Engineer: How does an antibody grip a largely helical surface where charged and polar side chains sit among tyrosine and proline rings? The target is the catalytic subunit of bacterial molybdopterin synthase: MTPFTLSQAPLTPETHRTVLQDASAGAYACFEGWVRDHNEGRAVIRLEYEAFEALANLEGARIVQEAITRYGVRAACVHRVGSLEIGDLAVWVGVSAPHRGPAFDACRYIIDEVKHRVPIWKKEHYLDGDSGWVNCEHCAAHARHAHSPG

The starting antibody Fv, numbered sequentially along each chain, is: VH: EVQLVESGGGVVQPGRSLRLSCAASGFTLKDDTMHWVRQAPGKGPEWVAVIGLYPDAKHSADSVKGRFTISRDNSFNTLYLQMNSLGPEDTAVYYCARDILPPPPGEEDESSNFWGQGTLVTVSS VL: QSVLTQPPSVSGAPGQRVTISCTGSSSNIGWGLFVHWYQQLPGRAPKLLIFDVNLRPSGVPDRFSGSKSGTSASLAITGLQTEDEAYYYCQSLGENFVGLVFGGGTKVTVL

A model of the two together, with the target as the first chain:
Amino acid sequence: MTPFTLSQAPLTPETHRTVLQDASAGAYACFEGWVRDHNEGRAVIRLEYEAFEALANLEGARIVQEAITRYGVRAACVHRVGSLEIGDLAVWVGVSAPHRGPAFDACRYIIDEVKHRVPIWKKEHYLDGDSGWVNCEHCAAHARHAHSPG
Amino acid sequence: EVQLVESGGGVVQPGRSLRLSCAASGFTLKDDTMHWVRQAPGKGPEWVAVIGLYPDAKHSADSVKGRFTISRDNSFNTLYLQMNSLGPEDTAVYYCARDILPPPPGEEDESSNFWGQGTLVTVSS
Amino acid sequence: QSVLTQPPSVSGAPGQRVTISCTGSSSNIGWGLFVHWYQQLPGRAPKLLIFDVNLRPSGVPDRFSGSKSGTSASLAITGLQTEDEAYYYCQSLGENFVGLVFGGGTKVTVL
Repeated sequence: MTPFTLSQAPLTPETHRTVLQDASAGAYACFEGWVRDHNEGRAVIRLEYEAFEALANLEGARIVQEAITRYGVRAACVHRVGSLEIGDLAVWVGVSAPHRGPAFDACRYIIDEVKHRVPIWKKEHYLDGDSGWVNCEHCAAHARHAHSPG
Repeated sequence: EVQLVESGGGVVQPGRSLRLSCAASGFTLKDDTMHWVRQAPGKGPEWVAVIGLYPDAKHSADSVKGRFTISRDNSFNTLYLQMNSLGPEDTAVYYCARDILPPPPGEEDESSNFWGQGTLVTVSS
Repeated sequence: QSVLTQPPSVSGAPGQRVTISCTGSSSNIGWGLFVHWYQQLPGRAPKLLIFDVNLRPSGVPDRFSGSKSGTSASLAITGLQTEDEAYYYCQSLGENFVGLVFGGGTKVTVL
């Protein structure tokens, strides 16, 4: 099981979390990012996600591994790419741990760092006909150094 | 300035116990993942143990499992390695080290992995 | 204990290029995880030379470079100088992402 995966197929949290089953775990924590019907006051009708796959896989794996070591957990993350509808899952983070504290901390750490460091972009399609790419907070600078036209 | 200073090494007889300390300064130990690494004479480094941000977030190498325990005391900003049932195979210089962190996006420079200078443990009759 | 294989020694004349290989497996280097390199002078602790495959900490000359391909990593030293004579170790993550694994070390000799 890879710790971080990009998926063009719809996410299936029940299937994804099976790799986290552990008889010694007392807690499971997860985060699911859903496609909302609005952003910054504008009605969103659908999303597209794109990624710089090589760098996204590398940075995502680093983040999950950091969490595993820091918090003493089992963890994984799957991020959807491609076209999504309102209510679809864009990202799943799962964590199993002996206790709830580490589970919550690791889950929060992973999603925050993924949004900060992983070069995944979303394009929002608005009801009023516009569209626009929304980038991760800092990933553009990191991806520029590693980017290769493909 | 960041420093790691190991202490507590020495010559001990087989079967005895020893506790190593690693005093950290210039950073707050509670926020870092920390390791013990050892190096036997003429050999490469060998990972011994890691502790994360929670007391239960710790693991040790199979070669020392059940005998060595990593811990820390955040009040004194100090990392420990309790070593029980020592044998000649445990003779080595013992280092504490900070885990390497990736640089933030937009930074061209590095995280750093700071090893201390080490403390020698010799197990001999 | 070591799962990373390095040649025991390499040598070169001043000014030449030498390379040090570090061979692992699909579960460490091959999986795409990090590779770090350390330089160890006699009687000293190892010092971080290269991290994350190819990044240099401040103060490390650009004649040191790293790369990775498949299940192997490589450290290159160009413009070899007498002070480069040392032991060099590679390091990756171990299985299950909680431990470290090191190479056995390579002695670089400057002729």

Analyst: Every structure and binding outcome here is a computational estimate, not a measurement. Initially, heavy-chain Leu53, Tyr54 and Ala57 gather around target Tyr71, and Leu53 makes a backbone hydrogen bond with target Arg70. Light-chain loops cover target Pro3, Ala61 and Gln65, while light-chain Asp52 forms a salt bridge with target Arg62.

Engineer: What do heavy-chain glycine 52 to alanine in CDR-H2 and light-chain phenylalanine 97 to methionine in CDR-L3 do to binding?

Analyst: Predicted binding holds steady. The pose shifts, with Ala52 meeting target Tyr71 as heavy-chain Ala57 leaves it. Met97 lies against target Ile68 and Arg74, whereas Phe97 engaged target Pro3, Gln65 and Thr69. Gains and losses may cancel, and the start remains the working design.

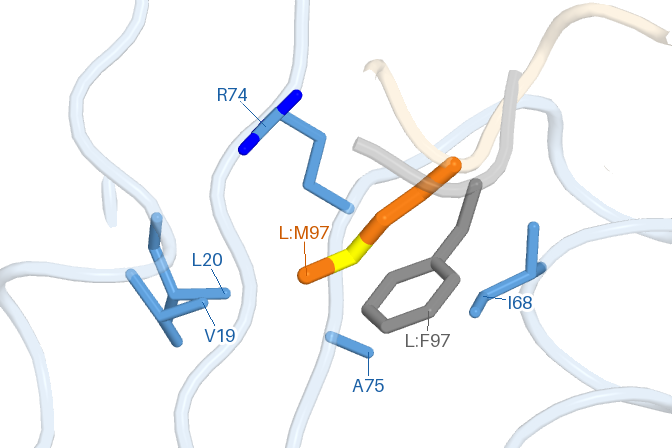
Light-chain phenylalanine 97 to methionine, old side chain gray and new orange, with target residues including Ile68 and Arg74 in blue. In every panel, a dashed line is a polar contact in that particular model; the text follows the consensus of the predictions, so the two can differ.

Engineer: Can a candidate with heavy-chain tyrosine 54 to alanine, alanine 57 to glycine and glutamate 108 to aspartate out-bind the working design?

Analyst: No, it is predicted to fall far short, and it has no reliable pose. Tyr54, in CDR-H2, had nestled against target Tyr71 and Pro102 and hydrogen-bonded to target Asp105, while Glu108, in CDR-H3, had no lasting contact. Stripping side chains from CDR-H2 is the likelier cause.

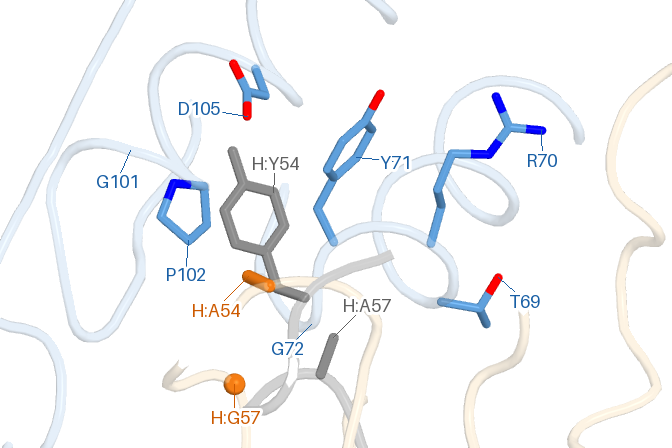
Heavy-chain tyrosine 54 to alanine and alanine 57 to glycine, with target Tyr71, Pro102 and Asp105.

Engineer: What happens to affinity with heavy-chain aspartate 56 to glutamate and light-chain leucine 93 to tyrosine?

Analyst: Computed affinity falls sharply. Asp56 in CDR-H2 only grazed target His99, and Leu93 in CDR-L3 rested on target Gln65. Both replacements are larger and might crowd the interface, but there is no dependable pose to show it.

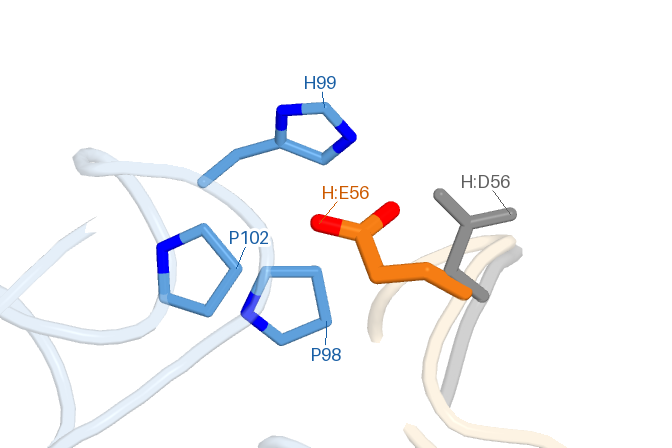
Heavy-chain aspartate 56 to glutamate, with target Pro98, His99 and Pro102.

Engineer: What do heavy-chain tyrosine 54 to histidine and light-chain leucine 33 to tyrosine do to binding?

Analyst: They greatly weaken predicted binding and leave the placement uncertain. Histidine is shorter than tyrosine and may not reach target Asp105. Leu33 in CDR-L1 only brushed target Ala61, though a bulky ring there could also contribute.

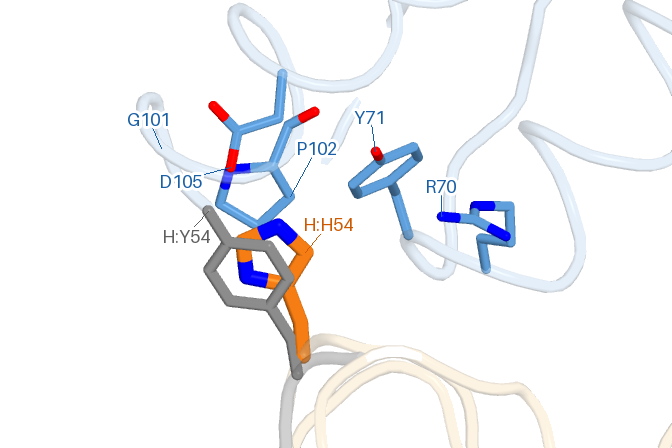
Heavy-chain tyrosine 54 to histidine, with target Tyr71, Pro102 and Asp105.

Engineer: Can heavy-chain tyrosine 54 to histidine, paired instead with light-chain glycine 32 to asparagine, beat the working design?

Analyst: No, it falls far short in the predictions, again without a settled pose. Gly32 in CDR-L1 had only marginal contact with target Leu58. Histidine is common to both candidates, making it the main suspect, although it is never tried alone.

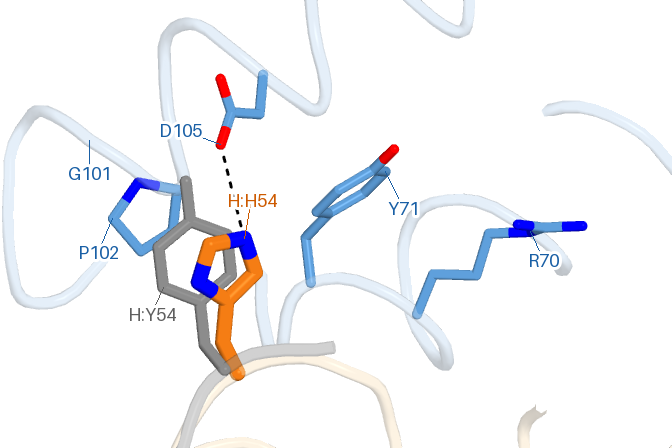
Heavy-chain tyrosine 54 to histidine, with target Arg70, Tyr71 and Asp105.

Engineer: What happens to affinity with heavy-chain alanine 57 to glycine and light-chain leucine 93 to proline?

Analyst: Modelled affinity holds steady, in a different pose. Without the methyl group, position 57 loses target Tyr71, while Pro93 meets target Gln65 as leucine did. Neither original side chain seems essential, but the working design is unchanged.

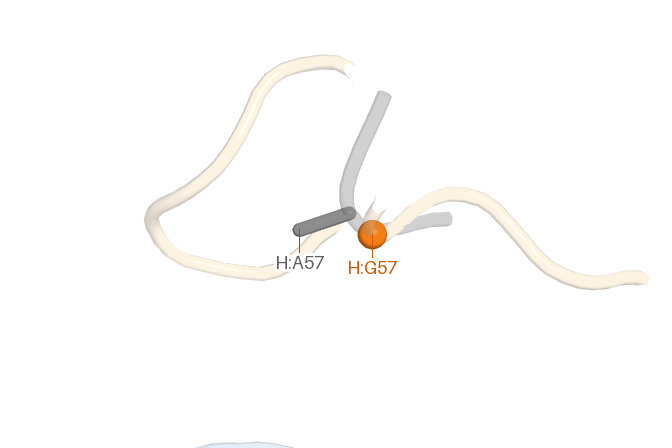
Heavy-chain alanine 57 to glycine, with no target residue near enough to draw.

Engineer: What do heavy-chain proline 105 to tyrosine in CDR-H3 and light-chain tryptophan 31 to lysine in CDR-L1 do to binding?

Analyst: Nothing notable is predicted, so neither is kept. Either residue at 105 just skims target His116. Lys31 gives up tryptophan's contacts with target Pro3 and Ala61, and light-chain Phe34 leaves target Arg62, suggesting that those contacts contribute little.

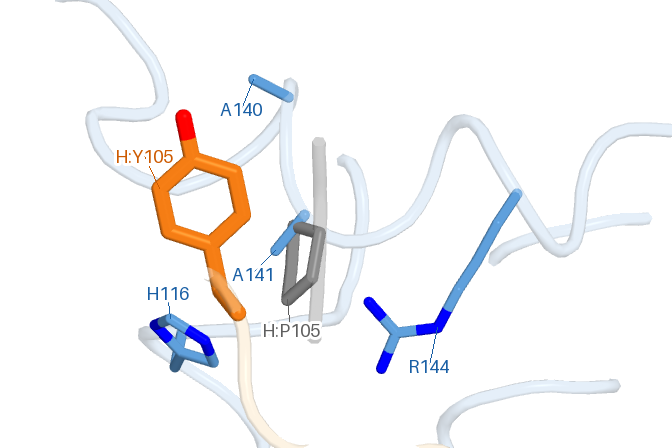
Heavy-chain proline 105 to tyrosine, with target His116, Ala140, Ala141 and Arg144.

Engineer: Can heavy-chain tyrosine 54 to tryptophan with alanine 57 to leucine out-bind the working design?

Analyst: No, it is expected to bind far more weakly, and no trustworthy pose emerges. Both original residues touched target Tyr71, so enlarging them together may overfill that space. Tryptophan also lacks the hydroxyl suited to target Asp105.

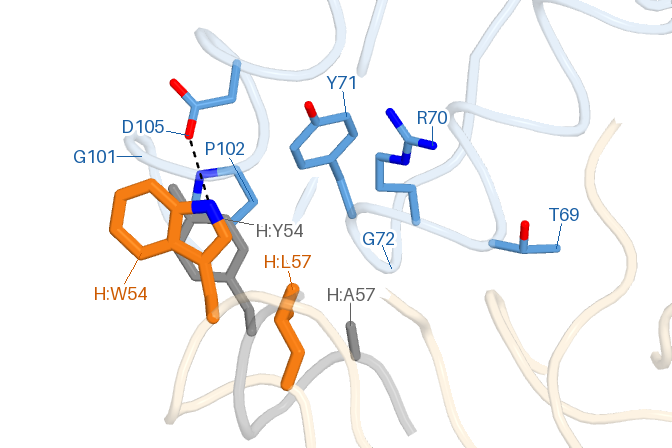
Heavy-chain tyrosine 54 to tryptophan and alanine 57 to leucine, with target Tyr71, Pro102 and Asp105.

Engineer: What happens to affinity with light-chain tryptophan 31 to serine and phenylalanine 34 to tyrosine, both in CDR-L1?

Analyst: Predicted affinity stays level. The pose shifts, little Ser31 loses target Pro3 and Ala61, and Tyr34 hardly reaches target Arg62, where phenylalanine had rested. These positions appear tolerant, and the start is still the working design.

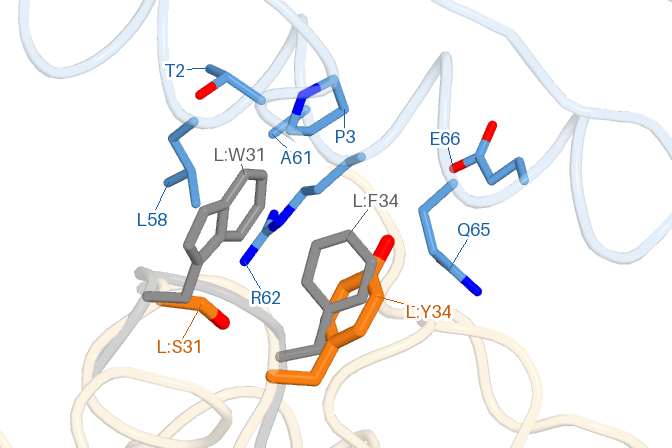
Light-chain tryptophan 31 to serine and phenylalanine 34 to tyrosine, with target Pro3, Ala61 and Arg62.

Engineer: What do heavy-chain threonine 33 to proline in CDR-H1 and light-chain tryptophan 31 to tyrosine do to binding?

Analyst: They strengthen predicted binding, and both enter the working design. Pro33 sits against target Thr69 and Arg70, which threonine only grazed, so its nonpolar ring may suit their carbon portions. Tyr31 covers target Met1, Thr2 and Pro3 instead of Pro3 and Ala61. Light-chain Phe97 gains target Ile68, while light-chain Phe34 loses target Arg62. Neither mutation can take sole credit.

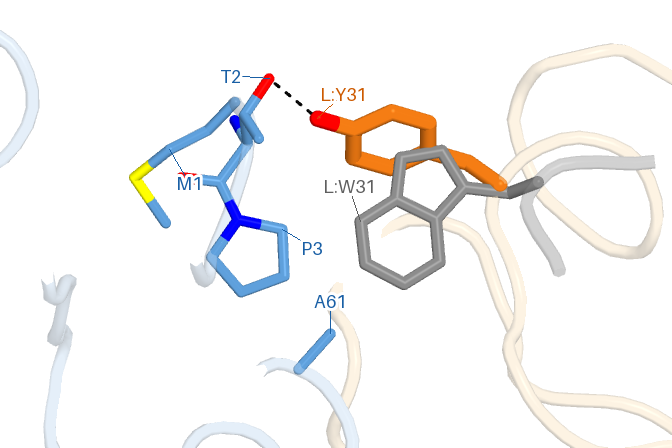
Light-chain tryptophan 31 to tyrosine, with target Met1, Thr2, Pro3 and Ala61.

Engineer: Can heavy-chain tyrosine 54 to threonine, with light-chain aspartate 52 to arginine and asparagine 96 to valine, out-bind this new working design?

Analyst: No, its computed binding is far weaker and its pose unresolved. Threonine removes the ring beside target Tyr71, and Arg52 in CDR-L2 puts a positive charge where aspartate paired with target Arg62. Either could be costly. Asn96 in CDR-L3 had merely brushed target Ile68.

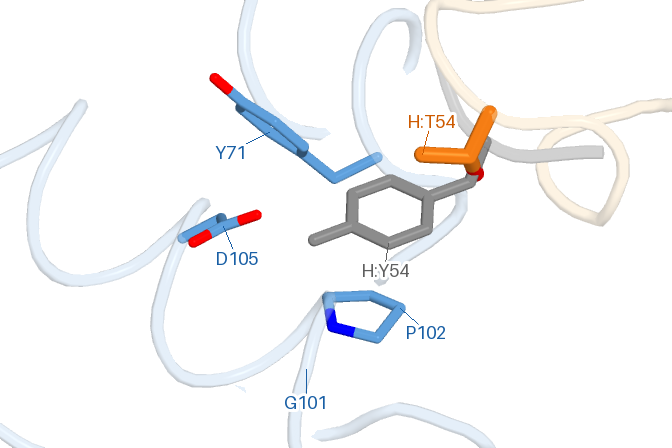
Heavy-chain tyrosine 54 to threonine, with target Tyr71, Gly101, Pro102 and Asp105.

Engineer: What happens to affinity with heavy-chain proline 33 to valine and glutamate 110 to tyrosine, plus light-chain phenylalanine 97 to tryptophan?

Analyst: Predicted affinity rises, and all three are carried forward. Val33 keeps proline's contacts with target Thr69 and Arg70, and position 110 in CDR-H3 has no stable contact either way. Where Phe97 lay on target Ile68, Trp97 covers target Pro3 and Gln65, with a backbone hydrogen bond to the latter. Light-chain Tyr31 releases target Thr2 and Pro3. The broader ring may fit this patch better, but its effect is not isolated.

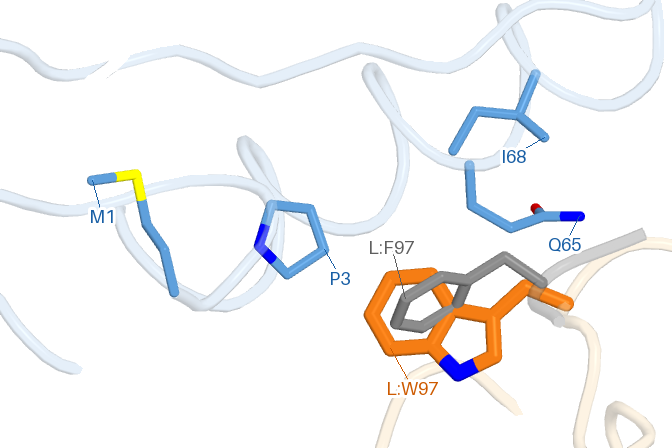
Light-chain phenylalanine 97 to tryptophan, with target Met1, Pro3, Gln65 and Ile68.

Engineer: What do light-chain leucine 55 to glutamine in CDR-L2 and glycine 99 to serine in CDR-L3 do to binding?

Analyst: They strengthen modelled binding and join the working design. Neither position steadily touches the target before or after, so the contacts do not explain the gain.

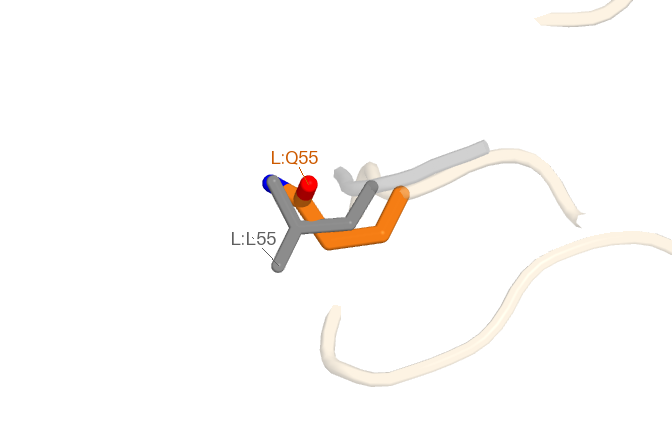
Light-chain leucine 55 to glutamine, with no target residue close enough to show.

Engineer: Can heavy-chain tyrosine 54 to arginine with light-chain leucine 33 to threonine out-bind that design?

Analyst: No, it is predicted to fall far short. Arg54 still touches target Tyr71 and Pro102 but loses target Gly101 and Asp105, despite a charge that could pair with aspartate. Leu33 had by now settled against target Ala61, Arg62 and Gln65, with a backbone hydrogen bond to Arg62, whereas Thr33 only skims target Leu58. Both losses plausibly matter.

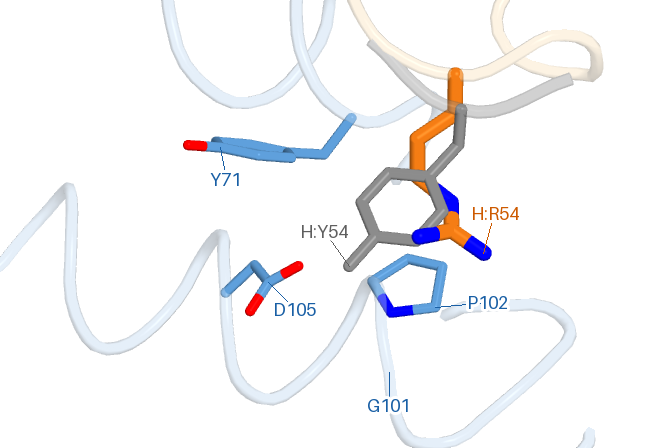
Heavy-chain tyrosine 54 to arginine, with target Tyr71, Gly101, Pro102 and Asp105.

Engineer: What happens to affinity with heavy-chain proline 102 to histidine in CDR-H3 and light-chain glycine 32 to aspartate?

Analyst: Predicted affinity falls, so neither is kept. His102 retains proline's contact with target Glu66, hydrogen-bonds to its backbone and reaches target Thr69 and Arg70. However, Asp32 loses glycine's faint contact with target Leu58 and Arg62, and neighbouring light-chain Leu33 lets go of target Ala61 and Arg62. Disturbing CDR-L1 may outweigh the added heavy-chain contacts.

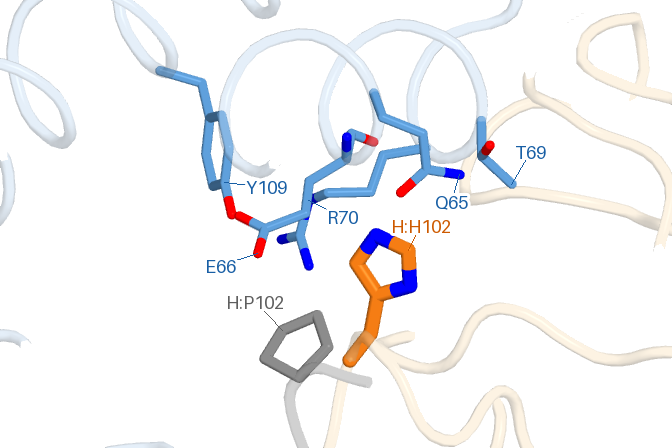
Heavy-chain proline 102 to histidine, with target Glu66, Thr69 and Arg70.

Engineer: Which design comes out best overall?

Analyst: The one carrying heavy-chain Val33 and Tyr110 with light-chain Tyr31, Gln55, Trp97 and Ser99. Its predicted binding is far better than the start's, with moderate confidence in the interface: VH: EVQLVESGGGVVQPGRSLRLSCAASGFTLKDDVMHWVRQAPGKGPEWVAVIGLYPDAKHSADSVKGRFTISRDNSFNTLYLQMNSLGPEDTAVYYCARDILPPPPGEEDYSSNFWGQGTLVTVSS VL: QSVLTQPPSVSGAPGQRVTISCTGSSSNIGYGLFVHWYQQLPGRAPKLLIFDVNQRPSGVPDRFSGSKSGTSASLAITGLQTEDEAYYYCQSLGENWVSLVFGGGTKVTVL

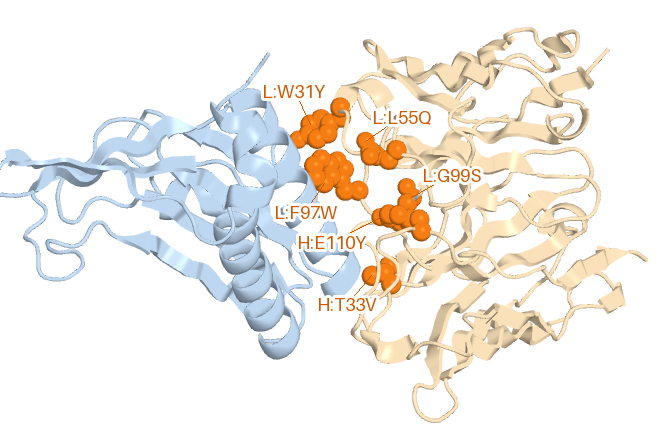
The final complex, target pale blue and binder pale orange, with side chains that differ from the start as orange spheres.

Engineer: So what does this target want from a binder?

Analyst: The predictions favor heavy-chain Tyr54, whose ring meets target Tyr71 and Pro102 while it hydrogen-bonds to target Asp105, alongside heavy-chain Leu53 and its backbone bond to target Arg70. They also favor a compact nonpolar residue at heavy-chain 33, against target Thr69 and Arg70. On the light chain, the favored design has aliphatic Leu33 along the target helix, acidic Asp52 opposite target Arg62, and a broad aromatic at 97 over target Pro3 and Gln65. Light-chain 31 appears more forgiving.

They argue most against replacing heavy-chain Tyr54, since every candidate doing so fares far worse, though always with other mutations present. More tentatively, avoid reversing the charge of light-chain Asp52, replacing light-chain Gly32 or Leu33, or adding bulk at heavy-chain 56 and 57 or light-chain 93.